Substitutions in a minibinder against RacP

The target is the RacP protein: MPRRREARPLAEHYGDLVRVALMEARPAGLHTYQLMTATRLTRSQIGRGIRHVRDVVAAEDLTPITWTRRDGFMFSDDPADWIEYDKRQFRQILGRLTRVITGTLDPHLARYPDDEWAQLATAQLTGVRATLAQLSK

The starting binder is: MIELTEDQFSMIESIIFFEDGGFEDIDFKSGDQIIDYVFRNVKDYSDDTVEALRSYLKEIGKDELSEKVKELH

Co-folded model of the target and the binder:
């Protein structure tokens, strides 16, 4: 990675400490309290570090971060762990998408059936819902 | 009022932010704050998240909170 400017964002610093701790713990994962002990960071700083690892470091290192209640945060090398984490994320997105469709778009079209925007949104999001349902099986 | 150990606090926080696909950067200061947040949002959580919360709260002896999580979902 290229060197950043002098004033590093705190999230990057916390993320680097979290990254090192998770790499050293492999193949095990670490819960937040274990990360606090390993890094000497507070719970809030760990959360910021984890977000940075998820949003930036995982893509740069080509190593997805996963979380389970049993194992905590983990840099797994097993694609099966990545797939199971992804499926849980897809089920969560599916639930949120379904609530938008049933809670807003459906009533919208019931009142204004000729609304072209609502027709388009419903048609497109119904396809996305079907795809998420298939991928999260 | 609602007392959670640091480990219990961290587990609840991880469940709501990472099991539910969390993207919030909220710094909860007390057990009352995180439980209030859960109660206000639990209707929007996935079934996986709600079951994780329900079972964990029961595991740590917070049976009344566990039942309320299920009830509000």
């Amino acid at each position: 990675m290229p060197r950043r400017r002098e004033a590093r964002p705190l999230a990057e610093h916390y993320g680097d400490l979290v990254r090192v701790a998770l790499m050293e713990a492999r193949p095990a994962g670490l819960h937040t309290y274990q990360l606090m002990t390993a890094t000497r960071l507070t719970r809030s700083q760990i959360g910021r570090g984890i977000r940075h690892v998820r949003d930036v470091v995982a893509a740069e290192d080509l190593t997805p971060i996963t979380w389970t209640r049993r194992d905590g945060f983990m840099f797994s090398d097993d694609p099966a762990d990545w797939i199971e984490y992804d499926k849980r994320q897809f089920r969560q997105i599916l639930g949120r998408l379904t609530r938008v469709i049933t809670g807003t778009l459906d009533p919208h079209l019931a009142r204004y059936p000729d609304d072209e925007w609502a027709q388009l949104a419903t048609a497109q999001l119904t396809g996305v819902r079907a795809t998420l349902a298939q991928l999260s099986k | 009022m609602i007392e959670l150990t640091e480990d219990q606090f961290s587990m609840i926080e991880s469940i709501i932010f990472f099991e539910d696909g969390g993207f919030e950067d909220i710094d909860f200061k007390s057990g009352d704050q995180i439980i209030d947040y859960v109660f206000r949002n639990v209707k929007d959580y996935s079934d996986d998240t709600v079951e994780a919360l329900r079972s964990y709260l029961k595991e740590i002896g917070k049976d009344e909170l566990s039942e309320k999580v299920k009830e509000l979902h």

All structures and binding effects described here come from prediction rather than measurement.

1. Does changing alanine 52 to aspartate reduce the binder's predicted hold on the target? No, the modelled hold becomes firmer. In helix 3, Ala52 only grazes target Arg69, whereas aspartate forms a salt bridge with target Arg88, a charge pairing that probably helps. Binder Phe17 also settles against target Ile50 and Arg51. This variant becomes the parent, the design on which further substitutions are made.

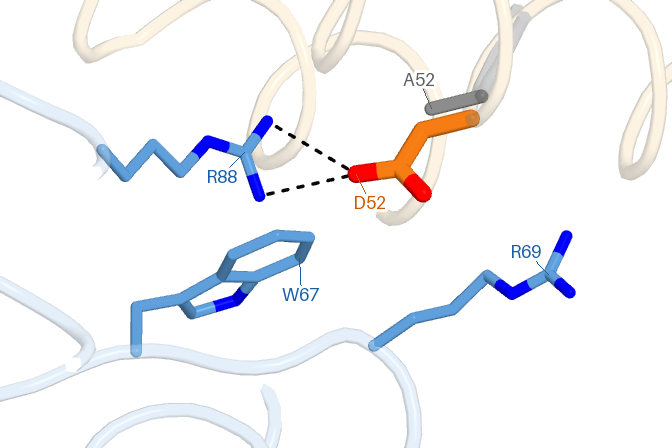
Alanine 52 (gray, old) to aspartate (orange, new), with target Trp67, Arg69 and Arg88 in blue. Only one of the repeated predictions is pictured each time, with dashes for its possible hydrogen bonds; a bond that most other predictions lack is treated as absent in the text.

2. Does glutamate 13 to tryptophan render the binder less effective? Yes, it is predicted to bind far less well than the parent. In helix 1, Glu13 lies against target Arg43 and pairs with its charge. Tryptophan cannot keep that salt bridge, but the variant has no reliable placement, so the cause is uncertain.

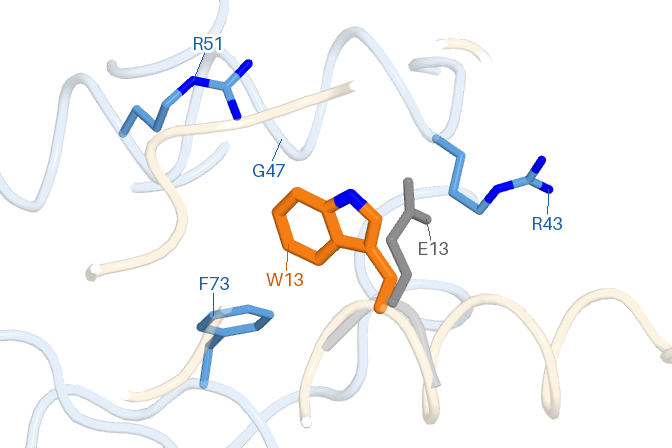
Glutamate 13 to tryptophan, overlaid on the parent's pose, with target Arg43, Gly47, Arg51 and Phe73.

3. Is predicted binding lost with phenylalanine 17 to valine? Yes, it declines sharply. Phe17 reaches from helix 1 to target Ile50 and Arg51. Valine may be too short to span that gap, though the modelled complex is too uncertain to show it.

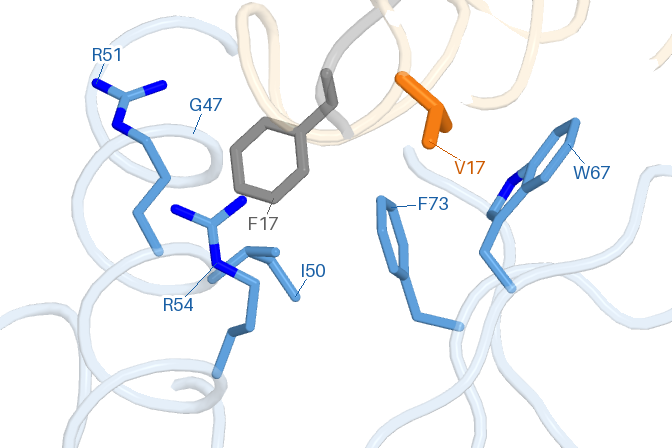
Phenylalanine 17 to valine, with target Gly47, Ile50, Arg51 and Phe73.

4. How does predicted binding shift, if at all, with aspartate 48 to glutamate plus serine 55 to tyrosine? It shifts far downward. In the parent's helix 3, Asp48 forms a salt bridge with target Arg91, and Ser55 hydrogen-bonds to target Arg69. The larger replacements yield no dependable complex, and neither can be blamed alone.

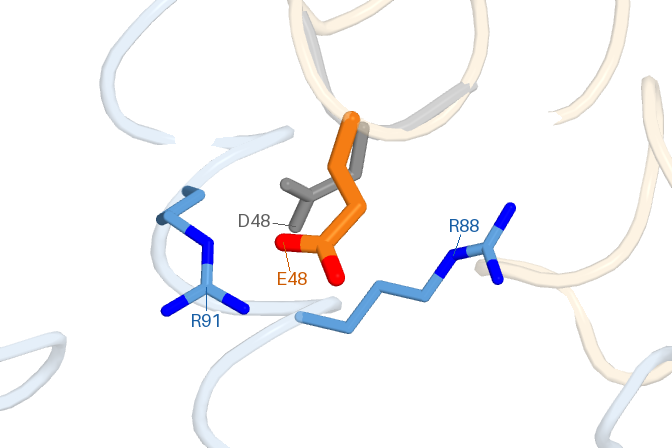
Aspartate 48 to glutamate, overlaid on the parent's pose, with target Arg88 and Arg91.

5. What does phenylalanine 18 to glutamine do to recognition of the target? Predicted recognition suffers greatly. Phe18, in helix 1, rests against target Phe73 and Tyr85. A polar amide probably suits these aromatic neighbours poorly, although the new contacts cannot be established.

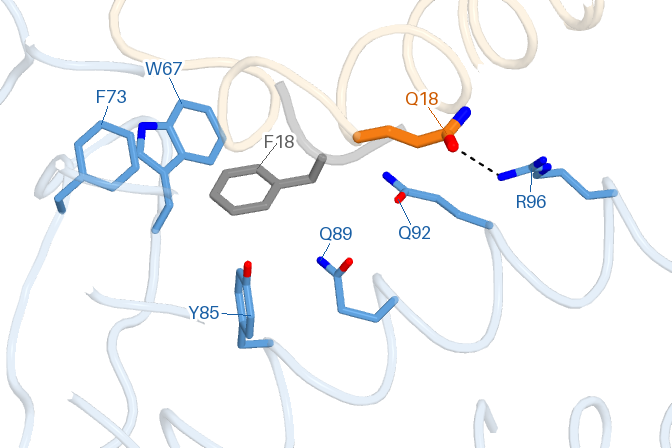
Phenylalanine 18 to glutamine, with target Trp67, Phe73 and Tyr85.

6. Does phenylalanine 18 to valine leave the target bound more firmly than the parent does? Yes, more firmly in the prediction. Valine nestles against target Trp67, Phe73 and Arg88, and binder Phe17 now reaches Phe73 too. Unlike glutamine, valine keeps the patch hydrophobic, and its small size may make room for the neighbouring ring. Val18 is carried forward.

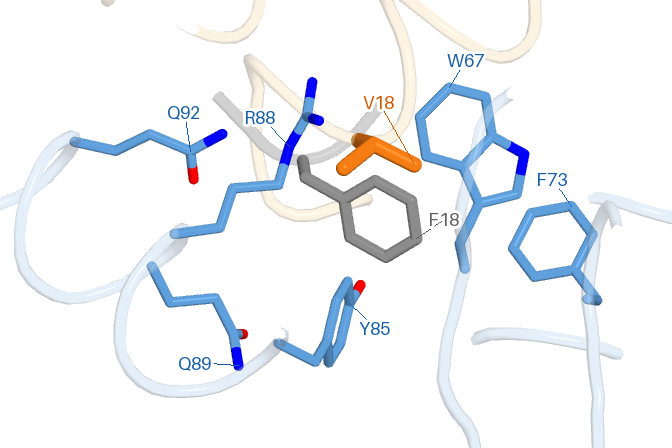
Phenylalanine 18 to valine, with target Trp67, Phe73, Tyr85 and Arg88.

7. Do aspartate 7 to glutamate and phenylalanine 23 to glutamate reduce the predicted hold? No, it becomes firmer. Glu7, in helix 1, adds a hydrogen bond to the existing contact with target Tyr33. In the loop, Glu23 forms a salt bridge with target Arg54, which the phenylalanine only brushed. Either could explain the gain, and both are kept.

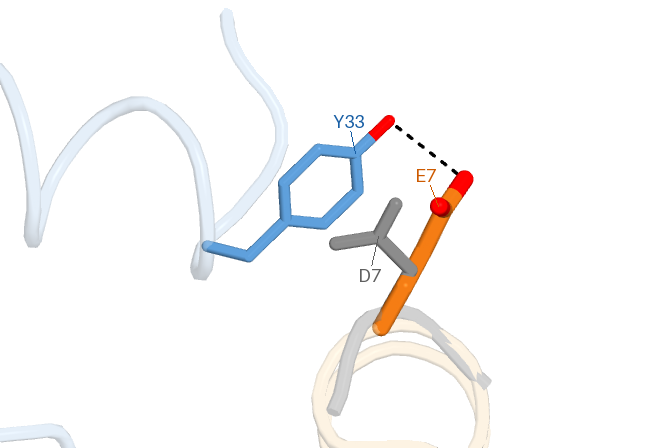
Aspartate 7 to glutamate, with target Tyr33.

8. Does glutamate 13 to tryptophan render this parent less effective at binding? No, it is predicted to be more effective, and Trp13 is kept. The broad ring trades the salt bridge for packing across target Thr32, Arg43 and Gly47, while binder Ser10 gains a hydrogen bond to that arginine. The contrast with trial 2 suggests that the benefit depends on the intervening substitutions at binder positions 7, 18 or 23.

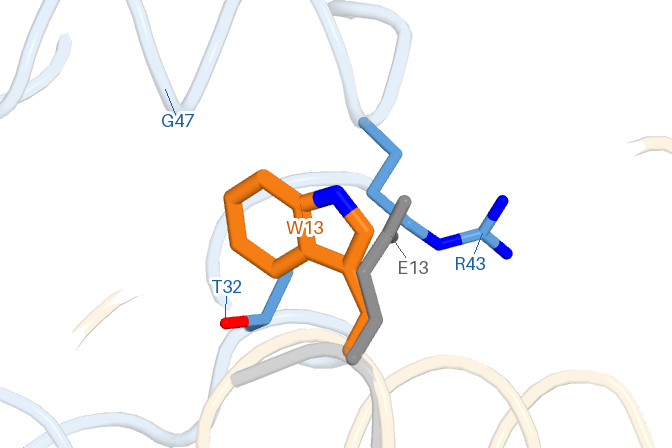
Glutamate 13 to tryptophan, with target Thr32, Arg43 and Gly47.

9. Is predicted binding lost with glutamate 19 to tyrosine? No, it is roughly preserved. Near the end of helix 1, the residue's backbone hydrogen bond moves from target Arg96 to Gln92, and tyrosine also bonds to target Arg99. These contacts bring no clear advantage, so the parent stays.

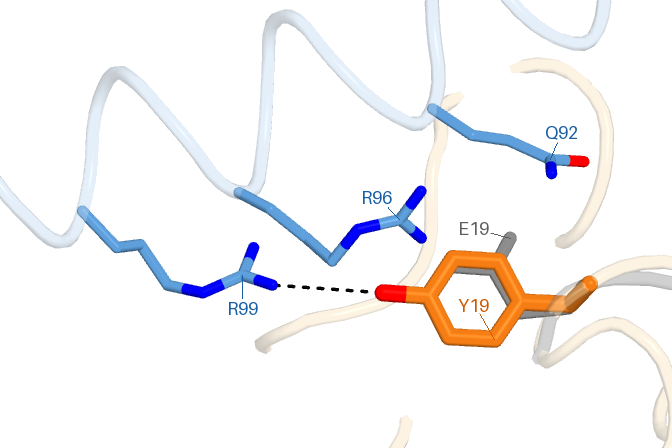
Glutamate 19 to tyrosine, with target Gln92, Arg96 and Arg99.

10. Can you tell how predicted binding shifts with aspartate 44 to serine? It hardly shifts. This helix 2 position loses its salbridge partner's opposite charge but keeps its packing and backbone hydrogen bond with target Arg99. A new salt bridge between binder Asp52 and target Arg69 may compensate for the one lost. The parent retains Asp44.

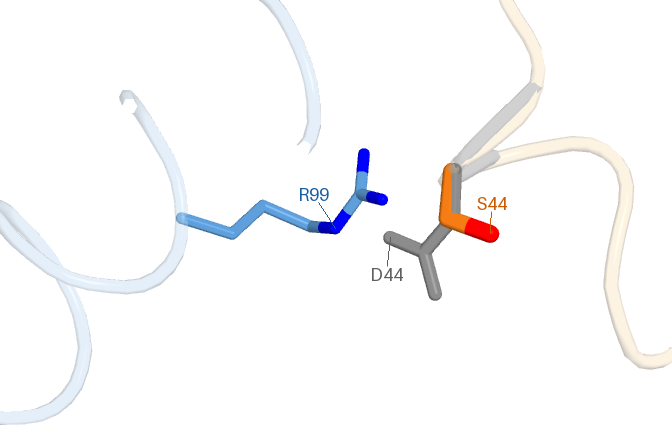
Aspartate 44 to serine, with target Arg99.

11. How do glycine 22 to tyrosine and glutamate 24 to leucine affect recognition? Predicted recognition improves, and both loop substitutions are kept. Tyr22 retains glycine's backbone hydrogen bond to target Arg51, adds packing against target Ile50, Arg51, Arg54 and Phe73, and hydrogen-bonds to target Tyr85. Leu24 makes no lasting contact, so tyrosine seems the likelier contributor, though this trial does not separate them.

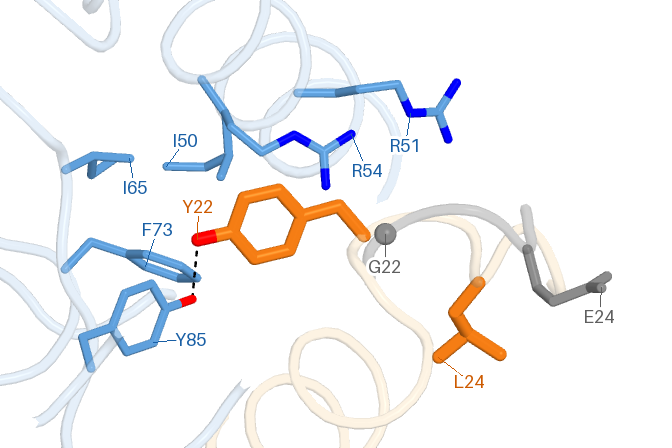
Glycine 22 to tyrosine and glutamate 24 to leucine, with target Ile50, Arg51, Arg54, Phe73 and Tyr85.

12. Does serine 10 to asparagine leave the target bound more firmly? No, about as firmly in the prediction. Both small polar residues sit against target Thr32 and Tyr33 and hydrogen-bond to target Arg43 from helix 1. Binder Glu6 loses its salt bridge to that arginine at little apparent cost. Ser10 stays.

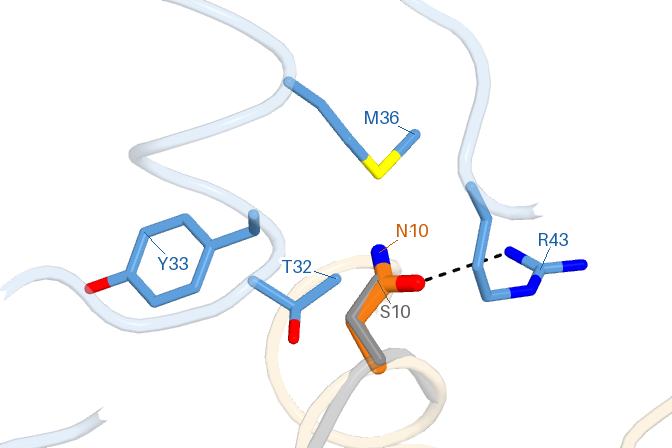
Serine 10 to asparagine, with target Thr32, Tyr33, Met36 and Arg43.

13. Do valine 18 to tryptophan and aspartate 52 to tyrosine reduce the predicted hold? Yes, it is greatly reduced. Trp18 still touches target Trp67 and Tyr85 but leaves Phe73, while Tyr52 gives up the salt bridges to target Arg69 and Arg88. Excess bulk, lost charge or both may be responsible.

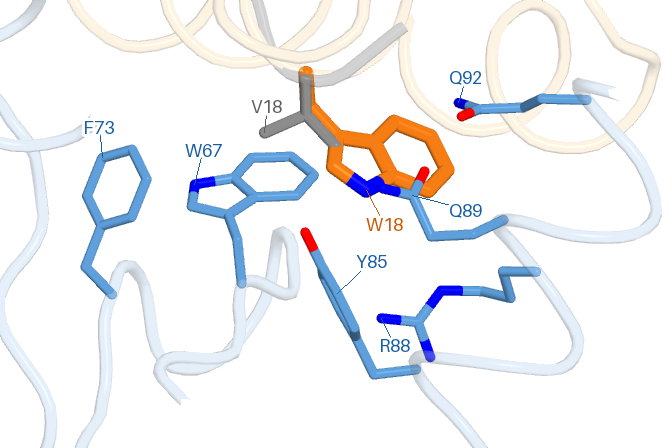
Valine 18 to tryptophan, with target Trp67, Phe73, Tyr85 and Arg88.

14. Does tyrosine 22 to leucine render the binder less effective? No, it is predicted to bind about equally well. Leucine keeps the backbone hydrogen bond to target Arg51 and the packing against target Arg54, suggesting that the ring and its hydroxyl are dispensable. The parent keeps Tyr22.

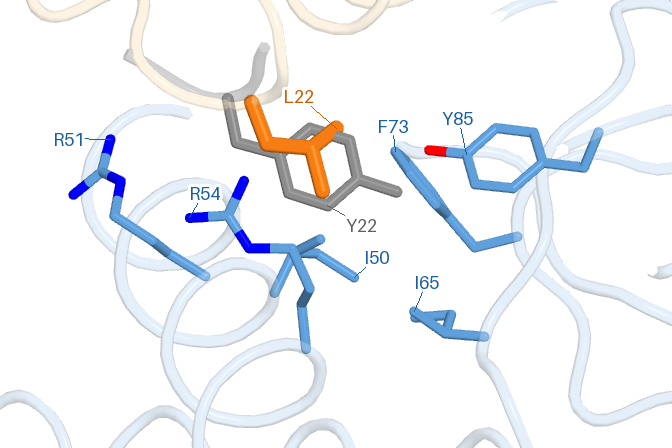
Tyrosine 22 to leucine, with target Arg51, Arg54 and Tyr85.

15. Is predicted binding lost with tyrosine 56 to asparagine? No, it is essentially preserved. In helix 3, Tyr56 leans on target Arg69, which asparagine scarcely reaches, and binder Ser55 also loses its hydrogen bond there. Those contacts appear to add little, and the parent is unchanged.

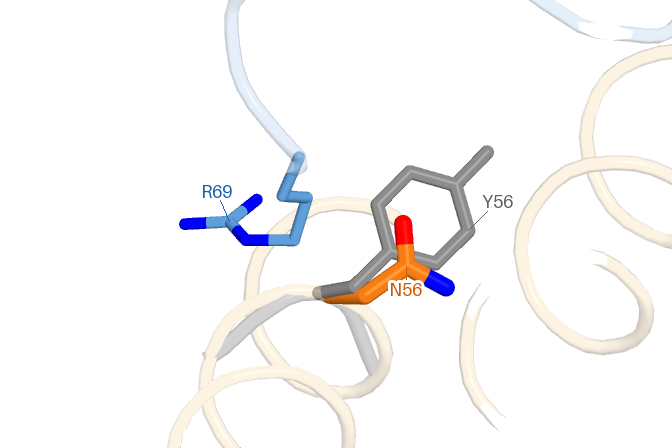
Tyrosine 56 to asparagine, with target Arg69.

16. Which way, if any, does predicted binding shift with methionine 11 to aspartate plus tryptophan 13 to methionine? It shifts downward. Asp11 loses methionine's packing against target His31 and Arg69, while Met13 keeps target Arg43 but loses Thr32 and Gly47. Thinner packing along helix 1 is a plausible cause, with each substitution's share unknown.

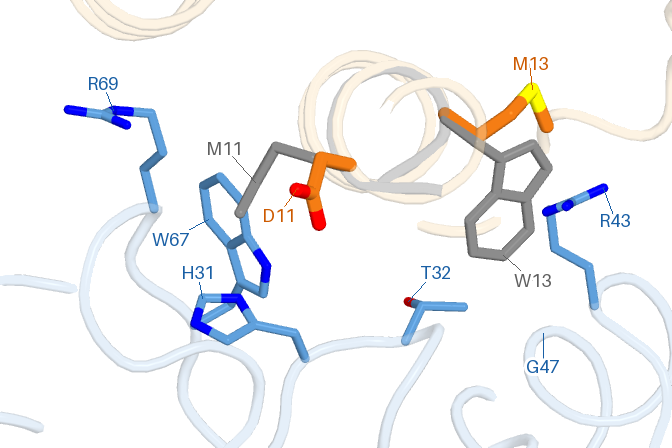
Methionine 11 to aspartate and tryptophan 13 to methionine, with target His31, Thr32, Arg43 and Arg69.

17. What is the effect of aspartate 48 to serine and tyrosine 56 to arginine on recognition? Predicted recognition suffers badly. Ser48 loses the salt bridge to target Arg91. Arg56 hydrogen-bonds to the backbone of target Arg69 but brings two positive charges together. Both substitutions make helix 3 less negative, which probably suits this arginine-rich surface poorly.

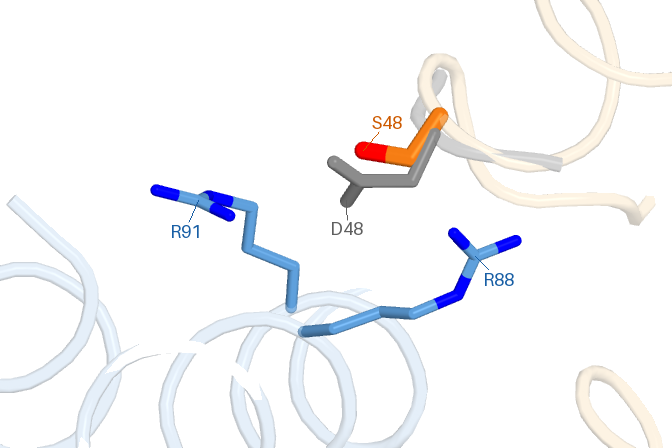
Aspartate 48 to serine, with target Arg88 and Arg91.

18. Do phenylalanine 17 to methionine and serine 55 to tryptophan leave the target bound more firmly? No, less firmly in the prediction. Met17 fails to maintain the ring's contacts with target Gly47, Ile50 and Phe73. Trp55 replaces a hydrogen bond to target Arg69 with packing, while binder Tyr56 and Glu59 lose their contacts there. Either disturbance could account for the decline.

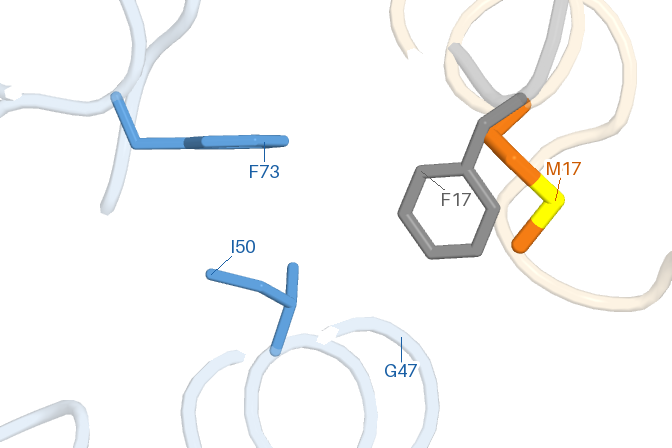
Phenylalanine 17 to methionine, with target Gly47, Ile50 and Phe73.

19. Does tyrosine 22 to valine reduce the predicted hold? Yes, it is reduced. Valine keeps the backbone hydrogen bond but packs only against target Arg51. Tyrosine and leucine both reach target Arg54, so valine may simply be too short.

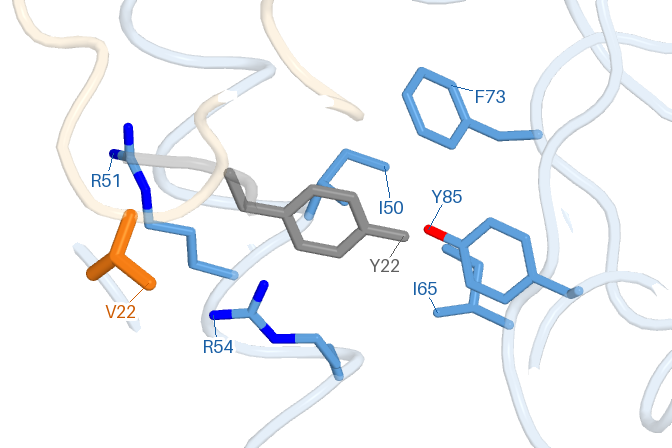
Tyrosine 22 to valine, with target Ile50, Arg51, Arg54 and Phe73.

The best design is the parent from trial 11, predicted to bind far better than the start, with a confidently modelled interface. It carries Glu7, Trp13, Val18, Tyr22, Glu23, Leu24 and Asp52.

Its sequence is: MIELTEEQFSMIWSIIFVEDGYELDIDFKSGDQIIDYVFRNVKDYSDDTVEDLRSYLKEIGKDELSEKVKELH

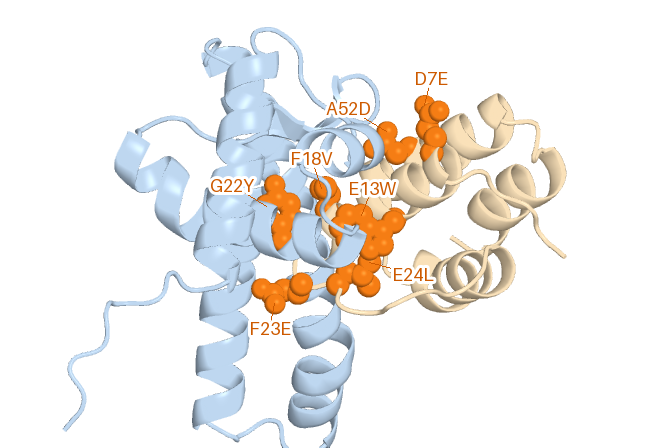
The final complex, with the target pale blue, the binder pale orange and side chains that differ from the start as orange spheres.

The predictions favor a hydrophobic face on the binder's helix 1 and the following loop. It has phenylalanine at 17 against target Ile50 and Phe73, compact valine at 18 beside target Trp67, and tyrosine or leucine at 22, long enough to reach target Arg54. Tryptophan at 13 helps in the later parent, but its value depends on the surrounding sequence.

On helix 3, the predictions favor aspartates at 48 and 52, facing target Arg91, Arg88 and Arg69. Binder positions 10, 19, 44 and 56 each tolerate the single substitution tried. The choices to avoid are valine at 17 or 22 and glutamine at 18. Paired substitutions also caution, less directly, against great bulk at 18 or 55, reduced packing at 11 and 13, and removing negative or adding positive charge opposite the target's arginines.